The target is the translesion error-prone DNA polymerase V autoproteolytic subunit from Pontibacter.

Target sequence: MILETVMRNINGTVFGKAYFPDMQDATEFALFGDKVACGFPSPAADYIEETINLNRHLIRNPSSTYFIKASGESMQEASIRDTDLLIVDKSIKVKNGYPIVCWLNGGFTIKTYRKEKDKVYLEPANPSYQKIELTEGMDFTFWGVVSYSIHNCLPSLP

Starting minibinder: QEEKLTVEVEAYKDKDGNLILQLTLRDENGKVLMRKIFDLGEPGNEPLDLVRRFRREVKRRFMQ

Predicted structure:
């Protein structure tokens, strides 16, 4: 039995699939540093101390974090490629220039947050689209700050 | 091979201007197994928390 979660726009199209972190995996990978570049035979202990656990590196607040596997070519407005994996954290305080996931006037979308004096703007990452001033009457809900975008550099084979 | 259940997350403004979160559980045939609707203007109704709670209830009732 598989449970998937789908973020759906009002017109029936799919923005993406949502995933939630599983922090039980403690796997660590070697992270090479300057000590390796010195023509090594330095002690292996110094080398091993530079490890990375991807869950801990990428996820600071698991209870407020989820992932979105972006769906559809309609992601062009956000400059996010189809199949990218987004890491989204609702606990991050929004600041100027931060990309956010939000519901806006009938659909989920990703915009860059801009605050200028008393006004808030939502800017698309794609310059061919217009920025939007956020006003009280708009259908807006904040769904988190995008902290990472993981791009798959290997296209799918047929 | 494995059966799939889908939680659909929808957020919209109703006719009265209320911000609504609608969570719908469907089976592979599109049959609605469970649906909950929340007014996001009510205190304590946080969208991500509501999604996580709904998913937890689904797992308890429909996934051993």
């Amino acid at each position: 039995m598989i449970l998937e979660t789908v973020m759906r726009n009002i017109n029936g199209t799919v923005f993406g699939k949502a995933y939630f972190p599983d922090m039980q995996d403690a796997t660590e990978f070697a992270l090479f540093g300057d000590k390796v570049a010195c023509g090594f035979p330095s002690p292996a202990a110094d080398y091993i101390e530079e490890t990375i656990n991807l869950n801990r590196h990428l996820i600071r607040n698991p209870s407020s974090t989820y992932f979105i596997k972006a769906s559809g070519e309609s992601m062009q407005e956000a400059s996010i490629r189809d199949t990218d994996l987004l890491i989204v954290d609702k606990s991050i305080k929004v600041k100027n220039g931060y990309p956010i996931v939000c519901w806006l006037n009938g659909g989920f979308t990703i915009k860059t947050y801009r605050k200028e004096k008393d006004k808030v703007y939502l800017e698309p990452a794609n310059p061919s689209y217009q920025k939007i001033e956020l006003t009280e009457g708009m259908d807006f809900t904040f769904w988190g700050v995008v902290s990472y975008s993981i791009h798959n550099c290997l296209p799918s084979l047929p | 091979q494995e059966e799939k259940l889908t939680v659909e997350v929808e957020a919209y403004k109703d006719k009265d201007g209320n911000l609504i979160l609608q969570l719908t559980l469907r089976d592979e045939n599109g049959k609605v197994l469970m649906r909950k609707i929340f007014d996001l203007g009510e205190p304590g109704n946080e969208p991500l928390d509501l999604v996580r709670r709904f998913r937890r209830e689904v797992k308890r009732r429909f996934m051993q």

All structures here are computed, so every effect on binding is a prediction, not a measurement.

True or false: the minibinder's M63Q mutant would bind better than the starting design, our first reference.

Prediction: False, the two would tie. Near the binder's helix end, methionine packs against target M1, I2 and L3. Polar glutamine keeps only M1, suggesting that the other contacts are dispensable.

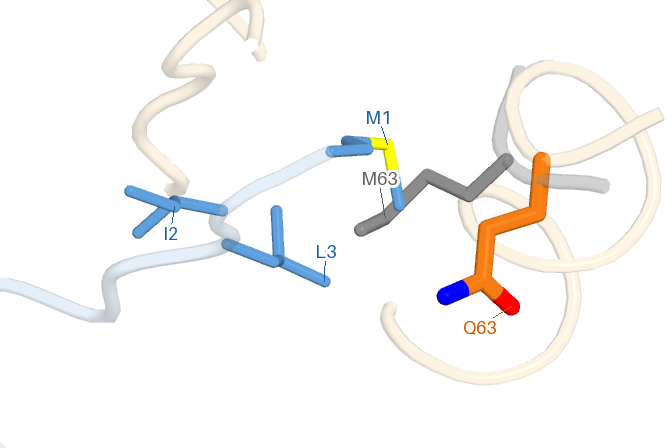
M63Q beside target M1, I2 and L3, with the old side chain gray, the new one orange and target residues blue. These views use one predicted model apiece and draw its polar contacts as dashes; the text counts only contacts that most of the models share.

Can I order L5Y, R52Y and R55L together without risking binding?

Prediction: No, binding likely drops sharply. Strand residue 5 keeps its contacts. On the helix, Y52 retains the hydrogen bond to target T65's backbone but loses those to P62 and S63. L55 still touches target F20 but loses L3 and a hydrogen bond to T5, which leucine's side chain cannot make. These losses may share the blame.

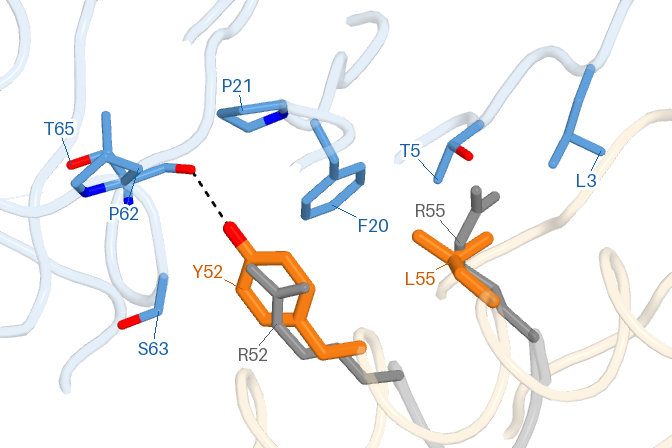
R52Y and R55L with target L3, T5, F20, P62, S63 and T65.

Is complex formation favoured or disfavoured by E3Y?

Prediction: Neither. This loop residue stops packing on target M1 but keeps its backbone hydrogen bond to I2, which needs no particular side chain.

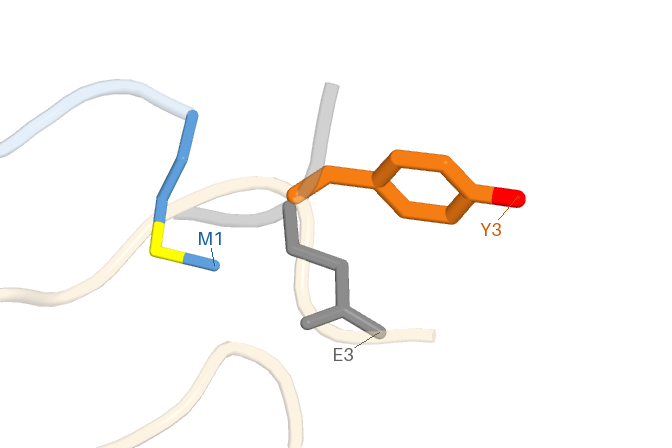
E3Y beside target M1.

True or false: combining E3M, T6H and Y12I would outperform the reference.

Prediction: False, it would underperform. M3 preserves the loop's contacts. On the first strand, bulkier H6 loses threonine's hydrogen bond to target E4 and its packing on V6, while I12 gives up faint contacts. Position 6 is a plausible but unproven cause.

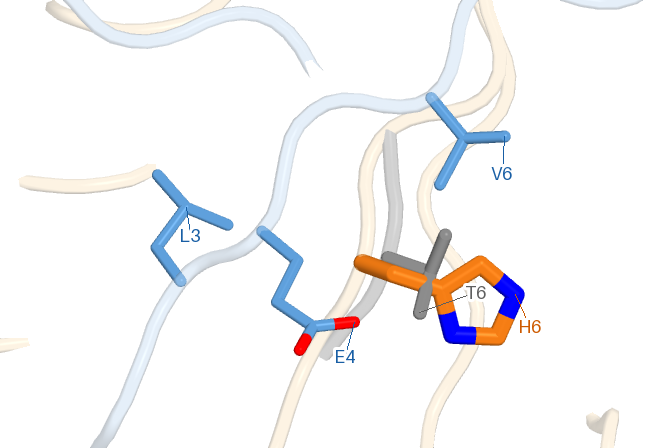
T6H with target L3, E4 and V6.

Is binding safe if I order T6A, V9L and E10G together?

Prediction: No, it likely weakens. Along the first strand, L9 adds target F108 to its W143 contact, but A6 only grazes target E4 and V6, and G10 scarcely reaches R8. Alanine and glycine also suit strands poorly, which may outweigh the added packing.

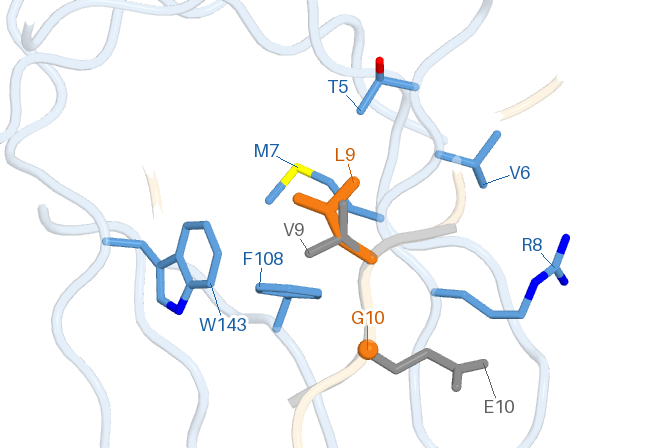
V9L and E10G with target V6, R8, F108 and W143.

Does V7L favour or disfavour the complex?

Prediction: Neither. Leucine preserves this strand position's backbone bonds to target E4 and V6 and its packing on T5. Binder T6 loses its contacts with target E4, apparently at little cost.

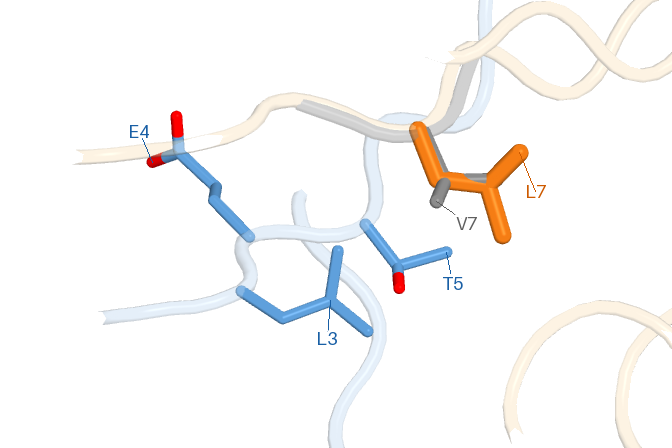
V7L with target L3, E4 and T5.

True or false: a mutant with E3P, L19Q and L48V would beat the reference.

Prediction: True, and it becomes the reference. P3 keeps the loop's contacts and may stiffen it. On the second strand, Q19 trades packing on target D139 for hydrogen bonds to T141 and the M138 backbone. On the helix, V48 keeps target Y66 and K90 while exchanging S64 for W143, a good hydrophobic partner. No single mutation can claim the gain.

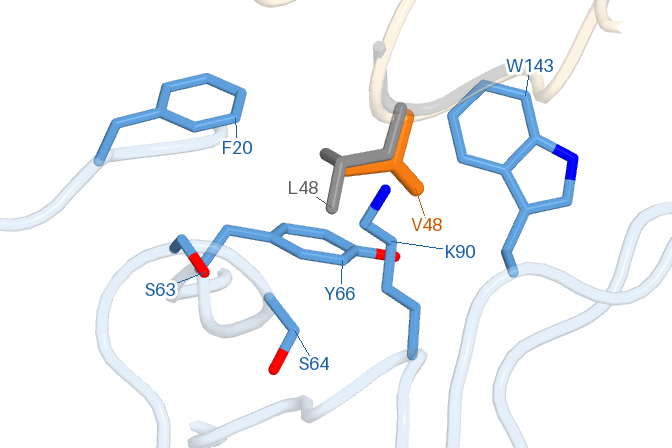
L48V with target S64, Y66, K90 and W143.

Can I order A11M without worrying about binding?

Prediction: Yes, binding should improve, and this mutant becomes the reference. At this first-strand position, alanine packs only on target W103, to which its backbone also hydrogen-bonds. Methionine loses that bond but reaches target W103, F108, T141 and W143. Its long, flexible, nonpolar side chain probably fills space among the aromatic rings.

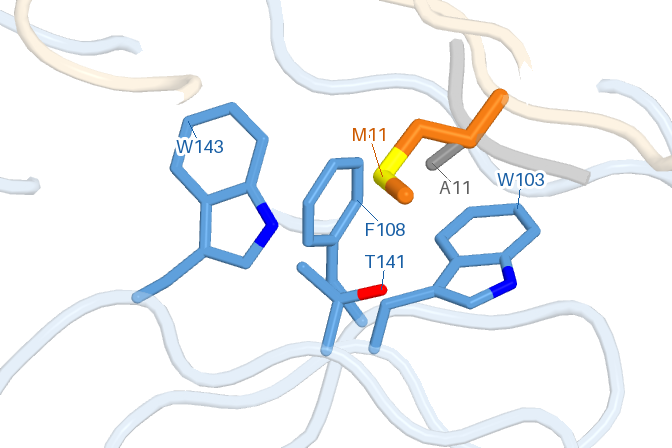
A11M with target W103, F108, T141 and W143.

Is the complex favoured or disfavoured by V7T, K13P and Q19Y together?

Prediction: Disfavoured. T7 keeps valine's contacts. Q19 only brushes the target in the new reference, whereas Y19 hydrogen-bonds to target W103 and packs on it and D139. P13, however, loses lysine's packing on target D139. Proline lacks a backbone NH and may disturb the strand, though polar T7 could also contribute.

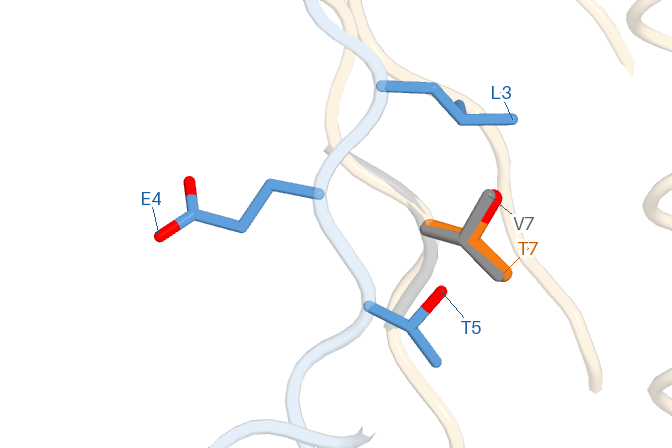
V7T beside target L3, E4 and T5.

True or false: P3N, V7T and L21E together would improve on the reference.

Prediction: False, they would weaken binding. All three positions keep their contacts, so these offer no explanation. Possibly charged E21, on the second strand, suits target W143 less well than leucine does, or T7 makes a more polar, poorer partner for target T5.

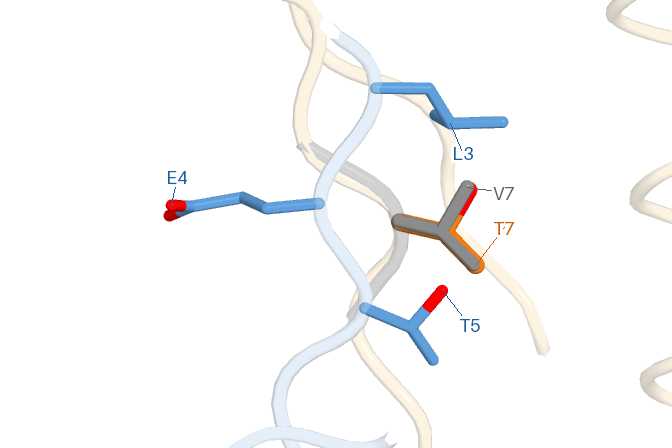
V7T with target L3, E4 and T5.

Can I order R52Q without losing binding?

Prediction: Yes, binding should hold steady. Glutamine still packs on target F20 but loses S63 packing and the bonds to the S63 and T65 backbone. Arginine's hydrogen bonds here therefore seem expendable.

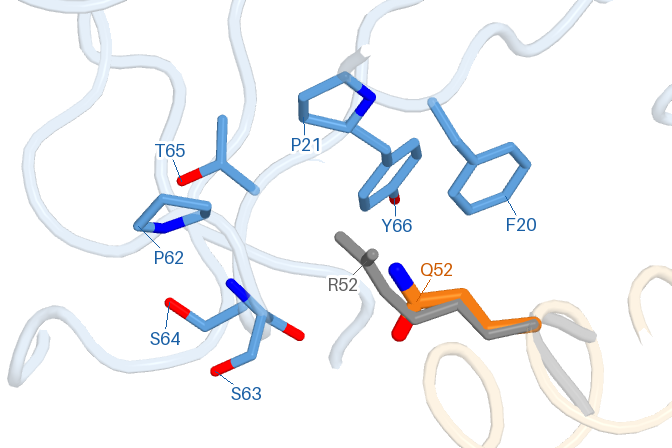
R52Q with target F20, S63 and T65.

Do V9I, Q19L and R55Y together favour or disfavour the complex?

Prediction: They strongly disfavour it. I9 adds packing on target T5 and M7, and L19 packs on target W103. Y55 retains target L3 and F20 but loses the T5 hydrogen bond. Both mutants replacing R55 so far fare very poorly, which points toward that arginine, although crowding by I9 is also possible.

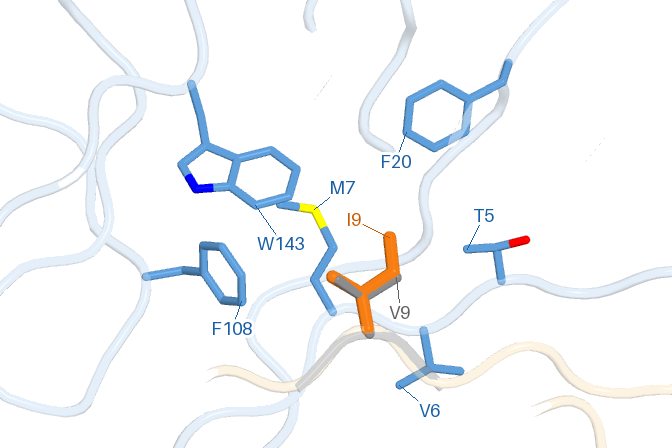
V9I with target T5, V6, M7 and W143.

True or false: E2D would outperform the reference.

Prediction: False, they would tie. Aspartate shortens this loop side chain while preserving its charge and its packing on target I2.

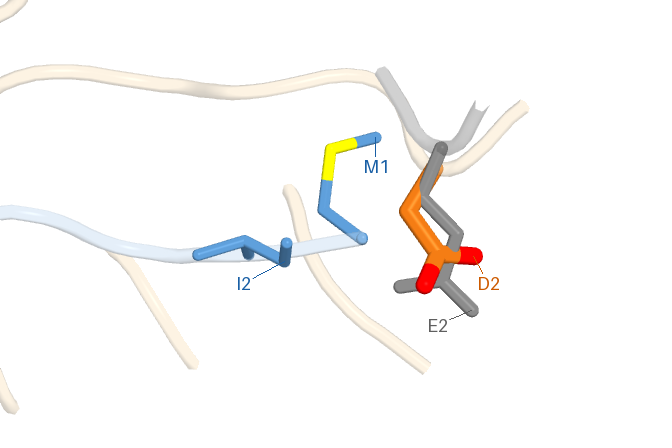
E2D beside target M1 and I2.

Could I order E46N, R52Q and R55H together and keep binding intact?

Prediction: No, binding likely falls. Neutral N46, just before the helix, loses the salt bridge to target K90, as does binder D49. H55 keeps target L3 and F20 but loses the T5 bond. Q52 reaches the target backbone at P62 and T65 and is tolerated alone, so suspicion falls on positions 46 and 55.

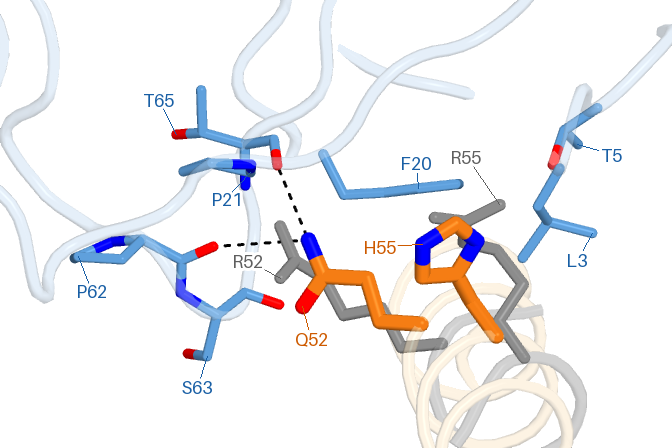
R52Q and R55H with target L3, T5, F20, P62 and T65.

Is complex formation helped or hindered by combining L21H, D49E and F62E?

Prediction: Greatly hindered. In the reference, L21 packs on target W143, D49 pairs with target K90, and F62 grazes target M1. The mutant cannot be placed reliably, so its contacts are unknown. Replacing two hydrophobic residues with polar ones might damage the interface or the binder's own fold.

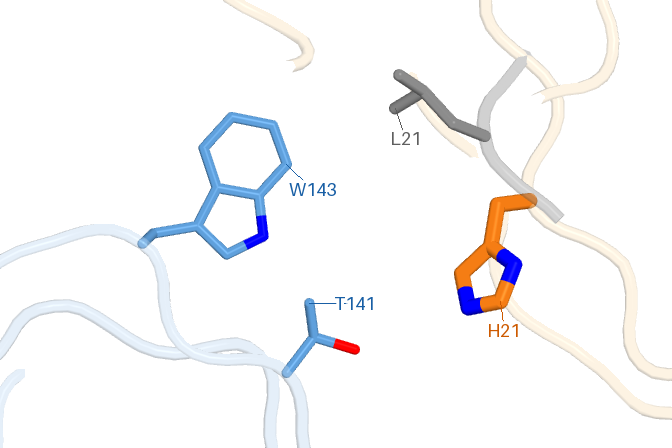
L21H, laid onto the earlier design's pose, beside target T141 and W143.

True or false: E10K, R52T and F62M together would bind better than the reference.

Prediction: False, they would bind less well. Short T52 loses arginine's hydrogen bonds and, unlike glutamine, hardly reaches target F20. K10 puts a positive charge near target R8, though contact stays faint, and M62 gains packing on target M1. Lost reach at 52 is one possible cause.

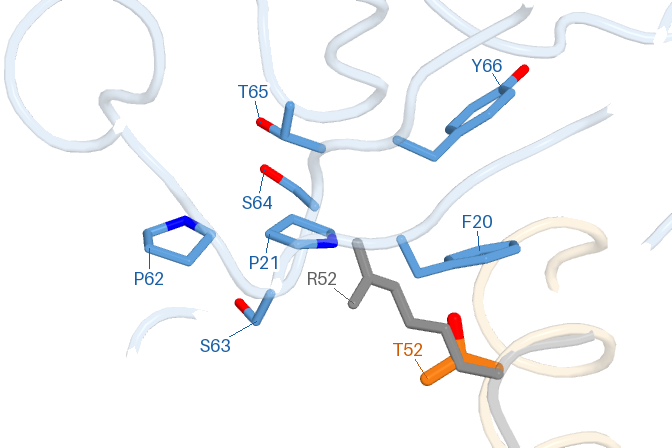
R52T with target F20, S63 and T65.

Can I order E46H without sacrificing binding?

Prediction: Yes, binding should stay level. Histidine gives up the salt bridge to target K90 but still packs there and hydrogen-bonds to the backbone of target F142, which may compensate.

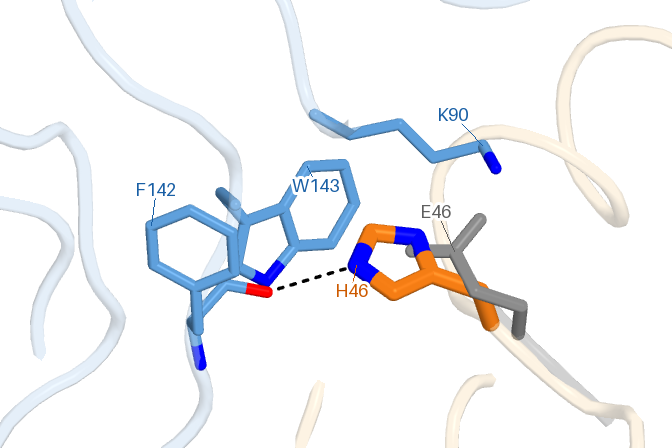
E46H with target K90, F142 and W143.

The best design carries E3P, A11M, L19Q and L48V. Its interface is confidently modelled, and it is predicted to bind far better than the start.

Final minibinder: QEPKLTVEVEMYKDKDGNQILQLTLRDENGKVLMRKIFDLGEPGNEPVDLVRRFRREVKRRFMQ

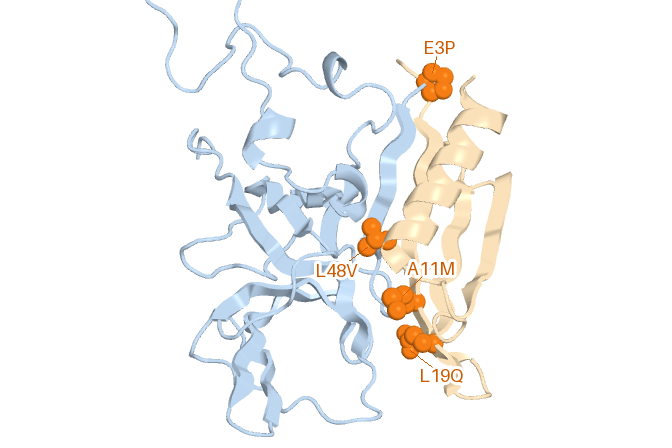
The final complex, with the target pale blue, the binder pale orange and side chains that differ from the start as orange spheres.

The predictions favour a binder whose residues 3, 5, 7 and 9 pair backbone to backbone with target I2 through R8, with hydrophobic side chains covering the aromatic patch around target W143. Methionine at binder position 11 is the one individually demonstrated gain, joined at that patch by binder V9, L21, P47, V48 and V51.

On the helix, they favour keeping R55, which packs on target L3 and F20 and hydrogen-bonds to T5. Every mutant replacing it does worse, though each carries other mutations. Position 52 appears to need enough length to reach target F20, with arginine or glutamine serving. Binder E46 and D49 complement target K90, although histidine also works at 46, and positions 2, 3 and 63 tolerate the single changes tried.

On evidence from combined mutations only, avoid proline or glycine within the first strand, polar replacements for V7 or L21, and alanine or histidine in place of T6. Extra packing elsewhere does not ensure better predicted binding.